A phenylalanine on a short helix marks one end of this binding site, beside a pair of target strands rich in valine, isoleucine and leucine. The target is a transport-associated OB type 2 domain-containing protein from Pseudomonadota, possibly just one domain of it, and the binder is an 85-residue miniprotein.

Target sequence: MRVELTRLQKRLNATMIYVTHDQVEAMTMADKIVVLNEGHVEQVGKPLDLYHTPKNRFVAGFIGSPAMNFLEGQIKAVNGQIIEVELEGGHQASVRCEISGSAKQGVSITLGVRPEALSPEGSGDSKIPGKVYAVERLGGETYLYLHTPEGREITVHAPGDKVVSTGDQISIGFTADKCHLFHENGEALERNSV

Starting binder: MKVSKRNGYYVFSFKDDDGKEYSFAARKDGPVLYPLFSNEDDINEIIDELDEDLDEDEDEAIEDEEENAKIPVRLFGPSALLVIQ

Predicted starting complex, target first:
Amino acid sequence: MRVELTRLQKRLNATMIYVTHDQVEAMTMADKIVVLNEGHVEQVGKPLDLYHTPKNRFVAGFIGSPAMNFLEGQIKAVNGQIIEVELEGGHQASVRCEISGSAKQGVSITLGVRPEALSPEGSGDSKIPGKVYAVERLGGETYLYLHTPEGREITVHAPGDKVVSTGDQISIGFTADKCHLFHENGEALERNSV
Amino acid sequence: MKVSKRNGYYVFSFKDDDGKEYSFAARKDGPVLYPLFSNEDDINEIIDELDEDLDEDEDEAIEDEEENAKIPVRLFGPSALLVIQ
Repeated sequence: MRVELTRLQKRLNATMIYVTHDQVEAMTMADKIVVLNEGHVEQVGKPLDLYHTPKNRFVAGFIGSPAMNFLEGQIKAVNGQIIEVELEGGHQASVRCEISGSAKQGVSITLGVRPEALSPEGSGDSKIPGKVYAVERLGGETYLYLHTPEGREITVHAPGDKVVSTGDQISIGFTADKCHLFHENGEALERNSV
Repeated sequence: MKVSKRNGYYVFSFKDDDGKEYSFAARKDGPVLYPLFSNEDDINEIIDELDEDLDEDEDEAIEDEEENAKIPVRLFGPSALLVIQ
């Protein structure tokens, strides 16, 4: 079998495919990545496209380290390209998203935001409170692990020199253009250019 | 993704975000063939040259392609990344 496969590769000059569970290897080495979940192809694309435009919540959480933060809520209003979301606990968030389809007030939604897109200084269009329960310092970068008042976990990336301690209460900021929205079934909200 | 059977092999076909098609083959009872072939009939030609049949079922190489077809979890496990270079 292996000898036959090697001969076939040489004869066909075939594109190589291999399996990895190492995200850093995949994101660094691949022209394209296939994301598999329980035997299903979730998305196939360039590393940066998977990072910036994940097709569903599984891909969004699987690609990128640390994992994307997910917060549950409901659509409160749709104002052109801005969707107003009320998160669990009554926290308000604004998300830039061109919507095709039936996004409307009252629909349950998941807001996704990457740790590196969050501001530990509270900068941005939206803010949520958090209490630091752990700090991981890696020299050039720092990861903050927080609980919301509702007990949800949020990971925030910060500069390595960020002054912060366990127990600190901070305002976690983010901008509307750095958020992702997912339907209850996990599919990303599809953009519509009109 | 589409799945078909030929001479005891599964043939998996899927498209990337740009619409480019990729195919690869695996045996029902064996390891995956690692070469990735373009969306041509090259993979079927190679399967025919291997001259191996699995006696588990009749050859139904033109069986229907399934919408949302599933790769058997035994091939790559419950979650994995396939790297295309």

That phenylalanine is F62. The binder's final strand runs from beside it along the site, forming backbone hydrogen bonds with target residues M16 to H21 on one side and D31 to L36 on the other. The binder's first helix lies against target L8 and L12, and its second against target E38 to H40.

All structures here are computed, as is every verdict on whether binding rises, falls or holds. Each mutant is built on the best design so far and compared with it. Swapped residues always belong to the binder, and the partners they touch belong to the target.

The first mutant, A80S+L81Y, alters the final strand. A80 pairs its backbone with L36, while L81 pairs with T20 and rests among Q23, A26, I33, V35 and F62. Predicted binding improves, and both swaps are carried forward. The backbone bonds persist. Y81 gives up V35 but extends to T20, H21, D22 and I63, and it hydrogen-bonds to the backbone of F62. That wider reach may help, although its effect cannot be separated from the serine's.

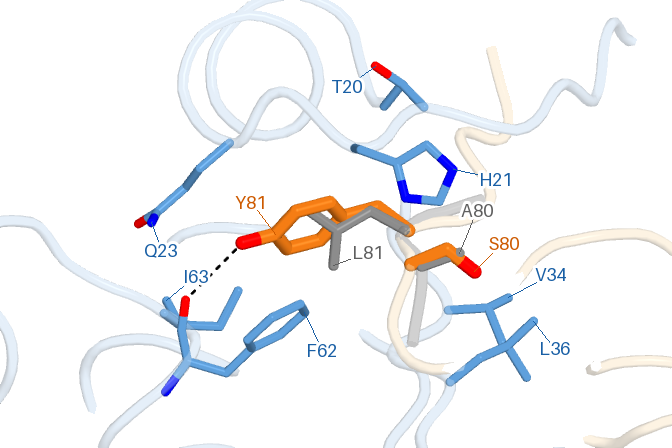
L81Y and A80S near target T20, L36, F62 and I63, with old side chains gray, new ones orange and target residues blue. In every panel, a dashed line is a polar contact in that particular model; a bond that most other predictions lack is treated as absent in the text.

In G30L+A69V, the loop residue G30 only grazes R2, and A69 in the second helix sits against G39 and H40. Predicted binding is essentially unchanged, so neither swap is kept. L30 finds no lasting partner and V69 merely brushes E38 to H40, so the extra hydrophobic bulk seems to go unused.

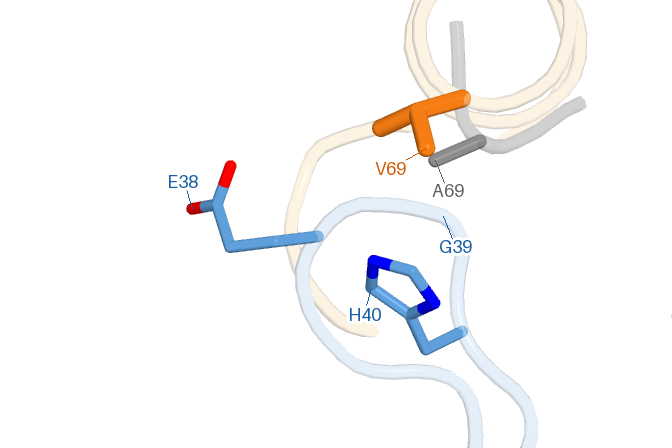
A69V beside target E38, G39 and H40.

P31L+L54I changes two loop residues near the start of the target chain, where P31 touches R2 and L54 touches M1. The modelled interaction gets much weaker. Neither replacement holds a steady contact with the target. Such peripheral losses hardly explain so large a drop, and removing the proline's constraint on the loop may contribute.

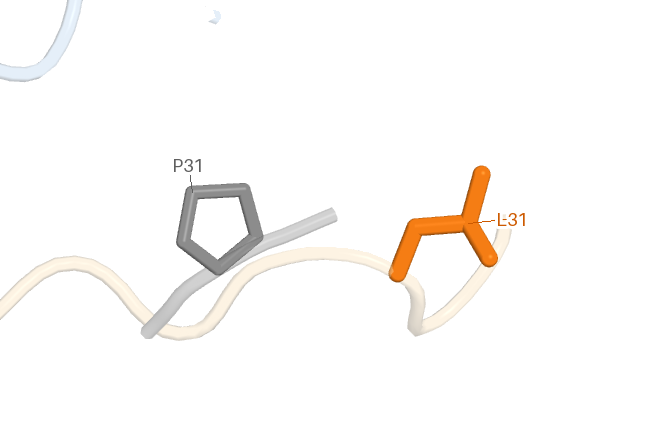
P31L, with the old binder overlaid on the new pose and no target residue close enough to draw.

D18P+F24R replaces a loop aspartate that forms a salt bridge with K32 and a strand phenylalanine that lies on I17. Predicted binding falls sharply, and the mutant cannot be placed on the target with confidence, so its new contacts are unknown. Proline cannot form the salt bridge, and arginine brings charge to a hydrophobic contact. Either could be responsible.

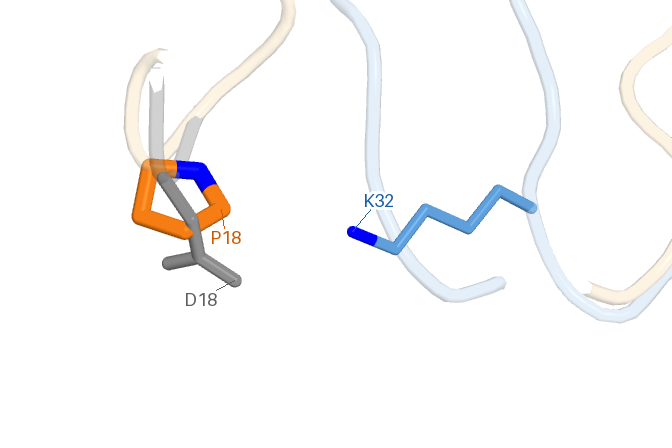
D18P near target K32, with the mutant overlaid on the earlier pose.

Next comes E52G+F76Y. E52 is a loop residue touching M1, and F76, in the second helix, covers V19 and L36. The modelled interaction is far weaker, with no reliable arrangement of the two chains. The added hydroxyl may sit poorly among nonpolar side chains, or glycine may loosen the loop.

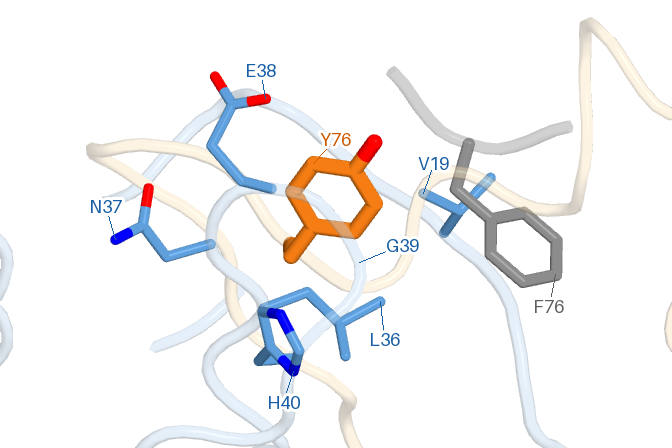
F76Y near target V19, L36 and N37 to H40, with the mutant overlaid on the earlier pose.

F14Y+S80Q involves two strands: F14 contacts I17, V34 and V44, and S80 pairs its backbone with L36. Predicted binding is greatly reduced, and the position of the binder becomes uncertain. A hydroxyl could be costly on that hydrophobic patch, while glutamine may be too long for the space at position 80.

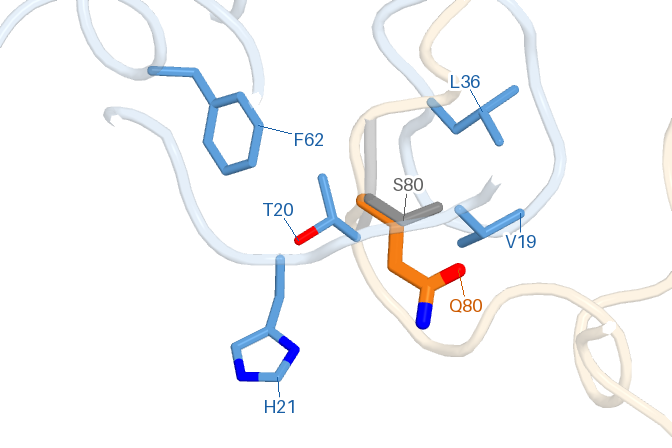
S80Q among target V19, T20, H21, L36 and F62.

In D17M+Y34F, both swaps fall in loops. D17 hydrogen-bonds to Q43 and pairs its backbone with V44, while Y34 lightly touches T15, M16 and I17. The modelled interaction weakens severely, leaving no trustworthy pose. Each swap removes a polar group, which may have supported either the interface or the binder's own fold.

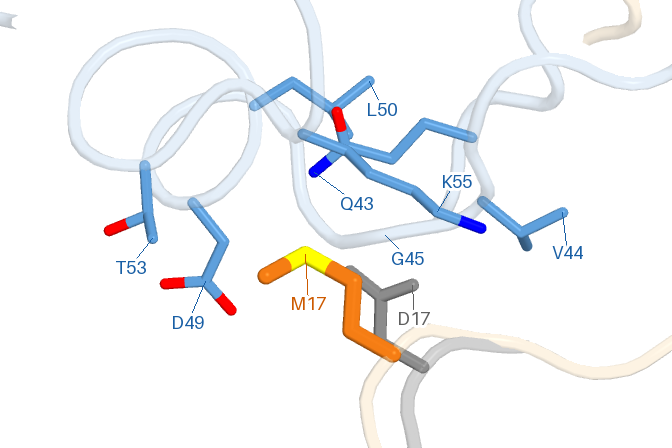
D17M with target Q43, V44, G45 and D49 among the residues drawn.

A69T+Q85E alters the alanine against G39 and H40 along with the binder's terminal residue. Q85 pairs with M16, leans on Y18 and hydrogen-bonds to the backbone of M29. Predicted binding drops steeply, and no dependable complex emerges. Since the similarly shaped valine was tolerated at 69, suspicion falls more on the glutamate, which cannot donate a side-chain hydrogen bond and adds negative charge near target D31. The threonine is not cleared, however.

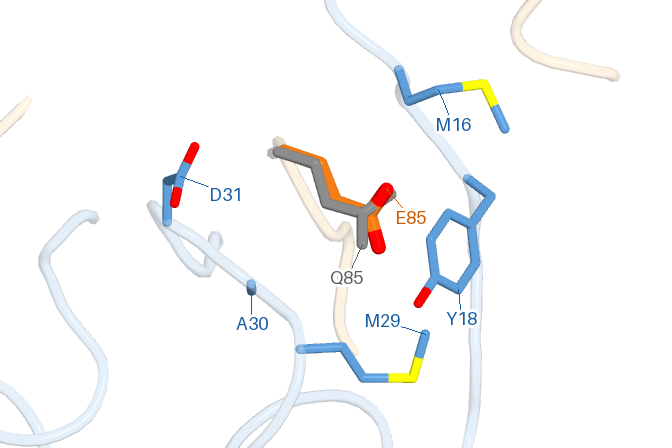
Q85E near target M16, Y18, M29, A30 and D31.

With P78S+Y81G, the swaps reach the loop proline whose backbone bonds to E38 and the tyrosine lodged among Q23, A26, I33 and F62. The result is a much weaker modelled interaction and an unresolved pose. Glycine would leave that pocket empty, and both swaps make the backbone more flexible where it must line up with the target.

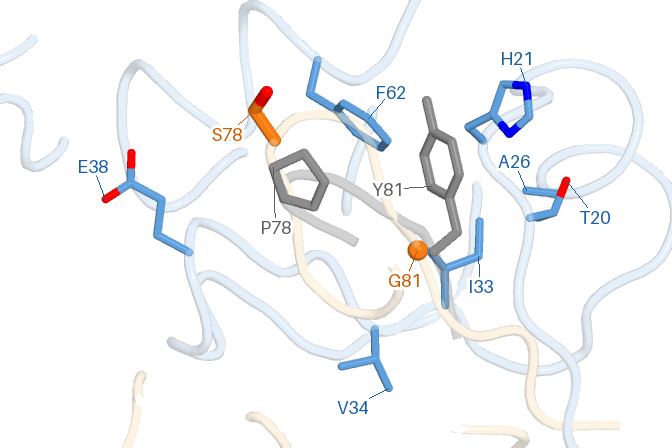
Y81G and P78S near target T20, A26, I33, E38 and F62.

P72A+Y81I changes the same tyrosine, together with a second-helix proline resting on G39. Predicted binding stays about level, and the best design so far is retained. A72 still meets G39. I81 keeps the backbone bond to T20 and its contacts with Q23, A26, I33 and F62, but loses H21, D22, I63 and the hydrogen bond to F62. Unless the alanine compensates, filling the core of this pocket appears to matter more than the tyrosine's extra reach, which cautions against crediting it with the earlier gain.

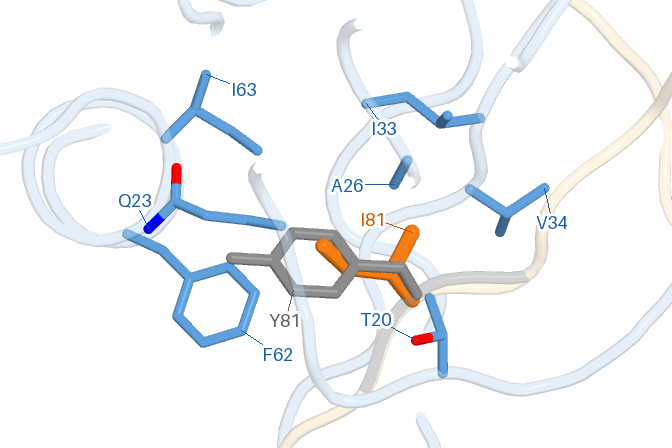
Y81I among target T20, Q23, A26, I33, F62 and I63.

In L33N+P72T, the loop residue L33 makes only glancing contact with I17, and P72 again starts on G39. The modelled interaction gets stronger, making this the best design so far. N33 settles against Y18, T72 stays on G39, and binder P35 now reaches target L5. The loop may have found a better seat, or threonine may suit the helix better, though replacing that proline with alanine brought no net gain in the previous pair.

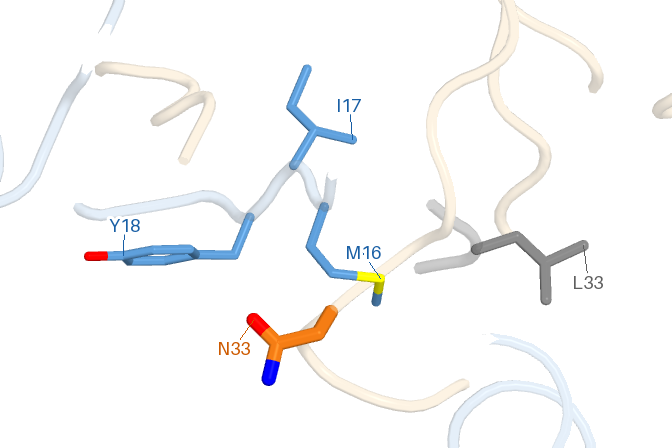
L33N near target M16, I17 and Y18, with the old binder overlaid on the new pose.

V32Y+I84R combines a loop valine that skims I17, Y18 and V19 with a final-strand isoleucine that contacts I17 and K32 and pairs its backbone with D31 and K32. Predicted binding suffers a large reduction, and the placement is unreliable. Arginine would put a positive charge beside both a hydrophobic residue and a lysine, and tyrosine might crowd the loop.

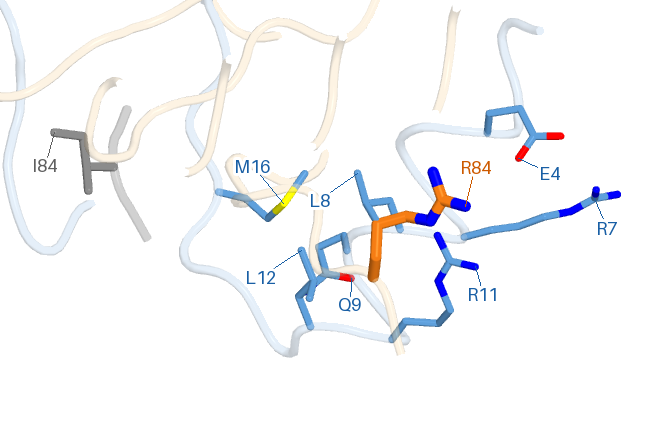
I84R with target E4, R7, L8, R11, L12 and M16 among the residues drawn, the mutant overlaid on the earlier pose.

D17L+L82F returns to D17, which in the current model forms a salt bridge with K32 and lies along V44 and G45, close to the like-charged D49. L82 pairs with V34 and nestles among I17, V19, V34 and L36. The modelled interaction becomes far weaker, with no convincing pose. Leucine would relieve any repulsion from D49 but forfeit the salt bridge, and phenylalanine may overfill the space at the center of the site.

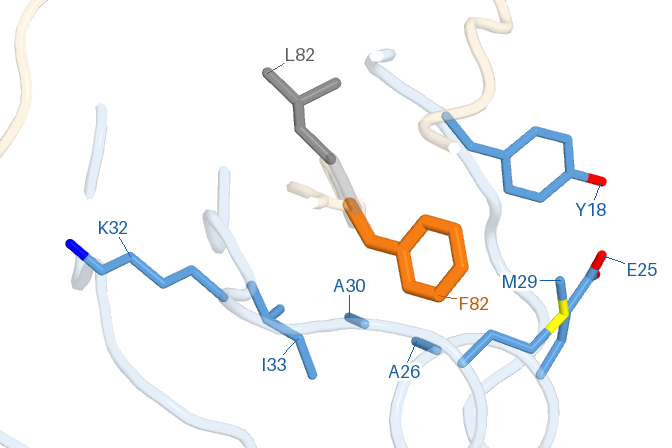
L82F with target Y18, A26, M29, K32 and I33 among the residues drawn.

D29Y+I84Q joins a loop aspartate with no regular target partner to the isoleucine beside I17 and K32. Predicted binding is heavily reduced, and again the complex is poorly defined. Both polar replacements at 84 have now accompanied large losses, suggesting a need for a hydrophobic side chain, although each came with a new loop tyrosine that could share the blame.

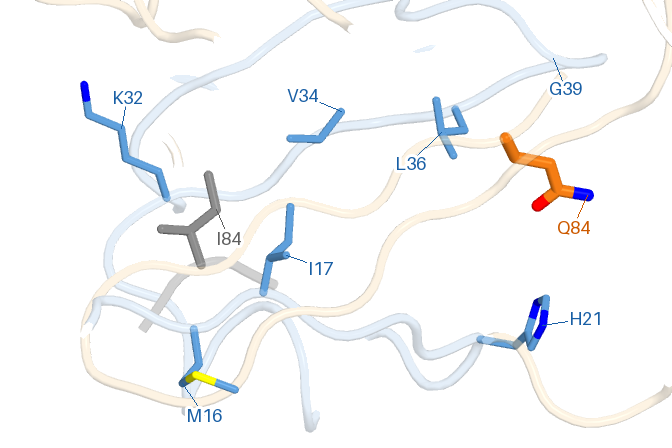
I84Q with target M16, I17, K32 and V34 among the residues drawn, the mutant overlaid on the earlier pose.

N68A+V73K lies within the second helix, where N68 has no steady contact with the target and V73 touches E38. Predicted binding is improved, and the pair joins the best design so far. K73 keeps the contact with E38 and adds a salt bridge, a plausible source of the gain. A68 still has no partner, but alanine favors helices and could help indirectly.

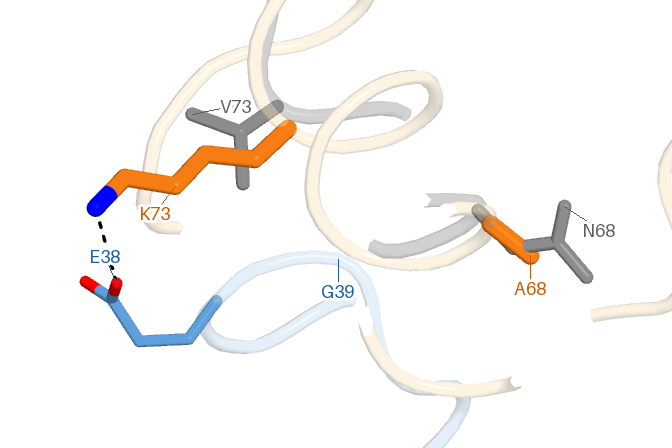
V73K and N68A near target E38 and G39.

Y81F+L82Q changes neighbors on the final strand: the tyrosine beside F62 and the leucine among I17, V19, V34 and L36. The modelled interaction gets much weaker. F81 preserves the tyrosine's packing and loses only the hydrogen bond to F62, whereas Q82 keeps V34 and L36 but lets go of I17 and V19. Because isoleucine at 81 did without that hydrogen bond, the polar glutamine in a hydrophobic spot is the likelier cause.

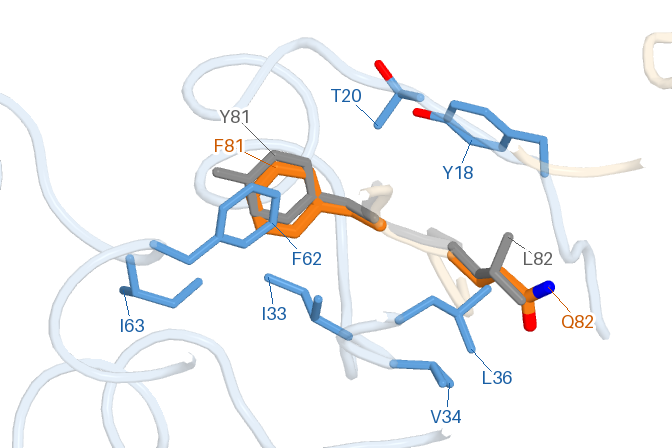
Y81F and L82Q near target T20, I33, V34, L36, F62 and I63.

In S79P+S80V, S79 starts with a backbone hydrogen bond to H21 and a contact with F62, and S80 is paired with L36. Predicted binding is reduced. P79 touches F58 and F62, and V80 adds packing against V19, H21 and L36, but the bond to H21 disappears, as does the one between binder P78 and target E38. The added nonpolar contact apparently fails to repay the disturbed backbone bonding.

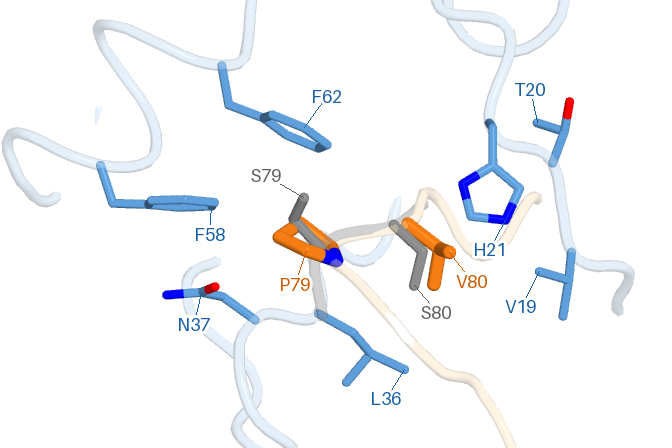
S80V and S79P near target V19, H21, L36, F58 and F62.

The best design overall carries A80S+L81Y, L33N+P72T and N68A+V73K. Its predicted binding is greatly improved over the start, and its interface is modelled with confidence.

Final binder: MKVSKRNGYYVFSFKDDDGKEYSFAARKDGPVNYPLFSNEDDINEIIDELDEDLDEDEDEAIEDEEEAAKITKRLFGPSSYLVIQ

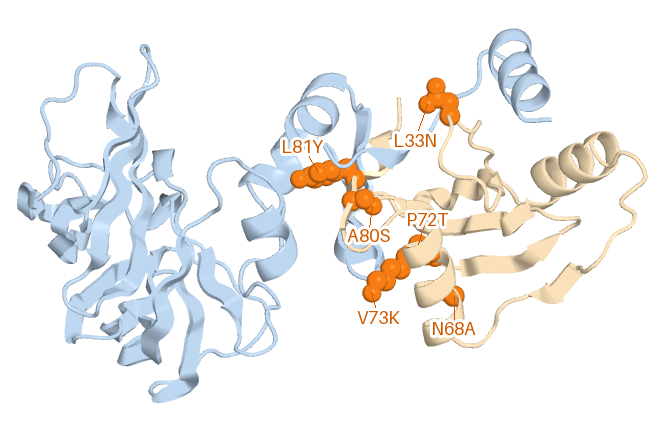
The final complex, with the target pale blue, the binder pale orange and the side chains that differ from the start as orange spheres.

Because every swap came in a pair, preferences at single positions remain inferences. Above all, the predictions favor keeping the backbone bonds that binder residues 78 to 85 make with the target. Along that stretch they favor serine at 79, a small residue at 80, and a substantial side chain such as tyrosine or isoleucine at 81 to fill the pocket by target F62. Leucine at 82 and isoleucine at 84 suit the hydrophobic surface around target I17, V19, V34 and L36, which binder F14, F24 and F76 also help cover, and glutamine at 85 suits the end by target Y18.

At the rim, the predictions favor complementary charges, with binder aspartates 16 to 18 facing target K32 and a lysine at 73 facing target E38. They weigh against polar groups on the hydrophobic patch, extra bulk at 80 or 82, glycine at 81, proline at 79, negative charge at 85 and the loss of the aspartates near target K32.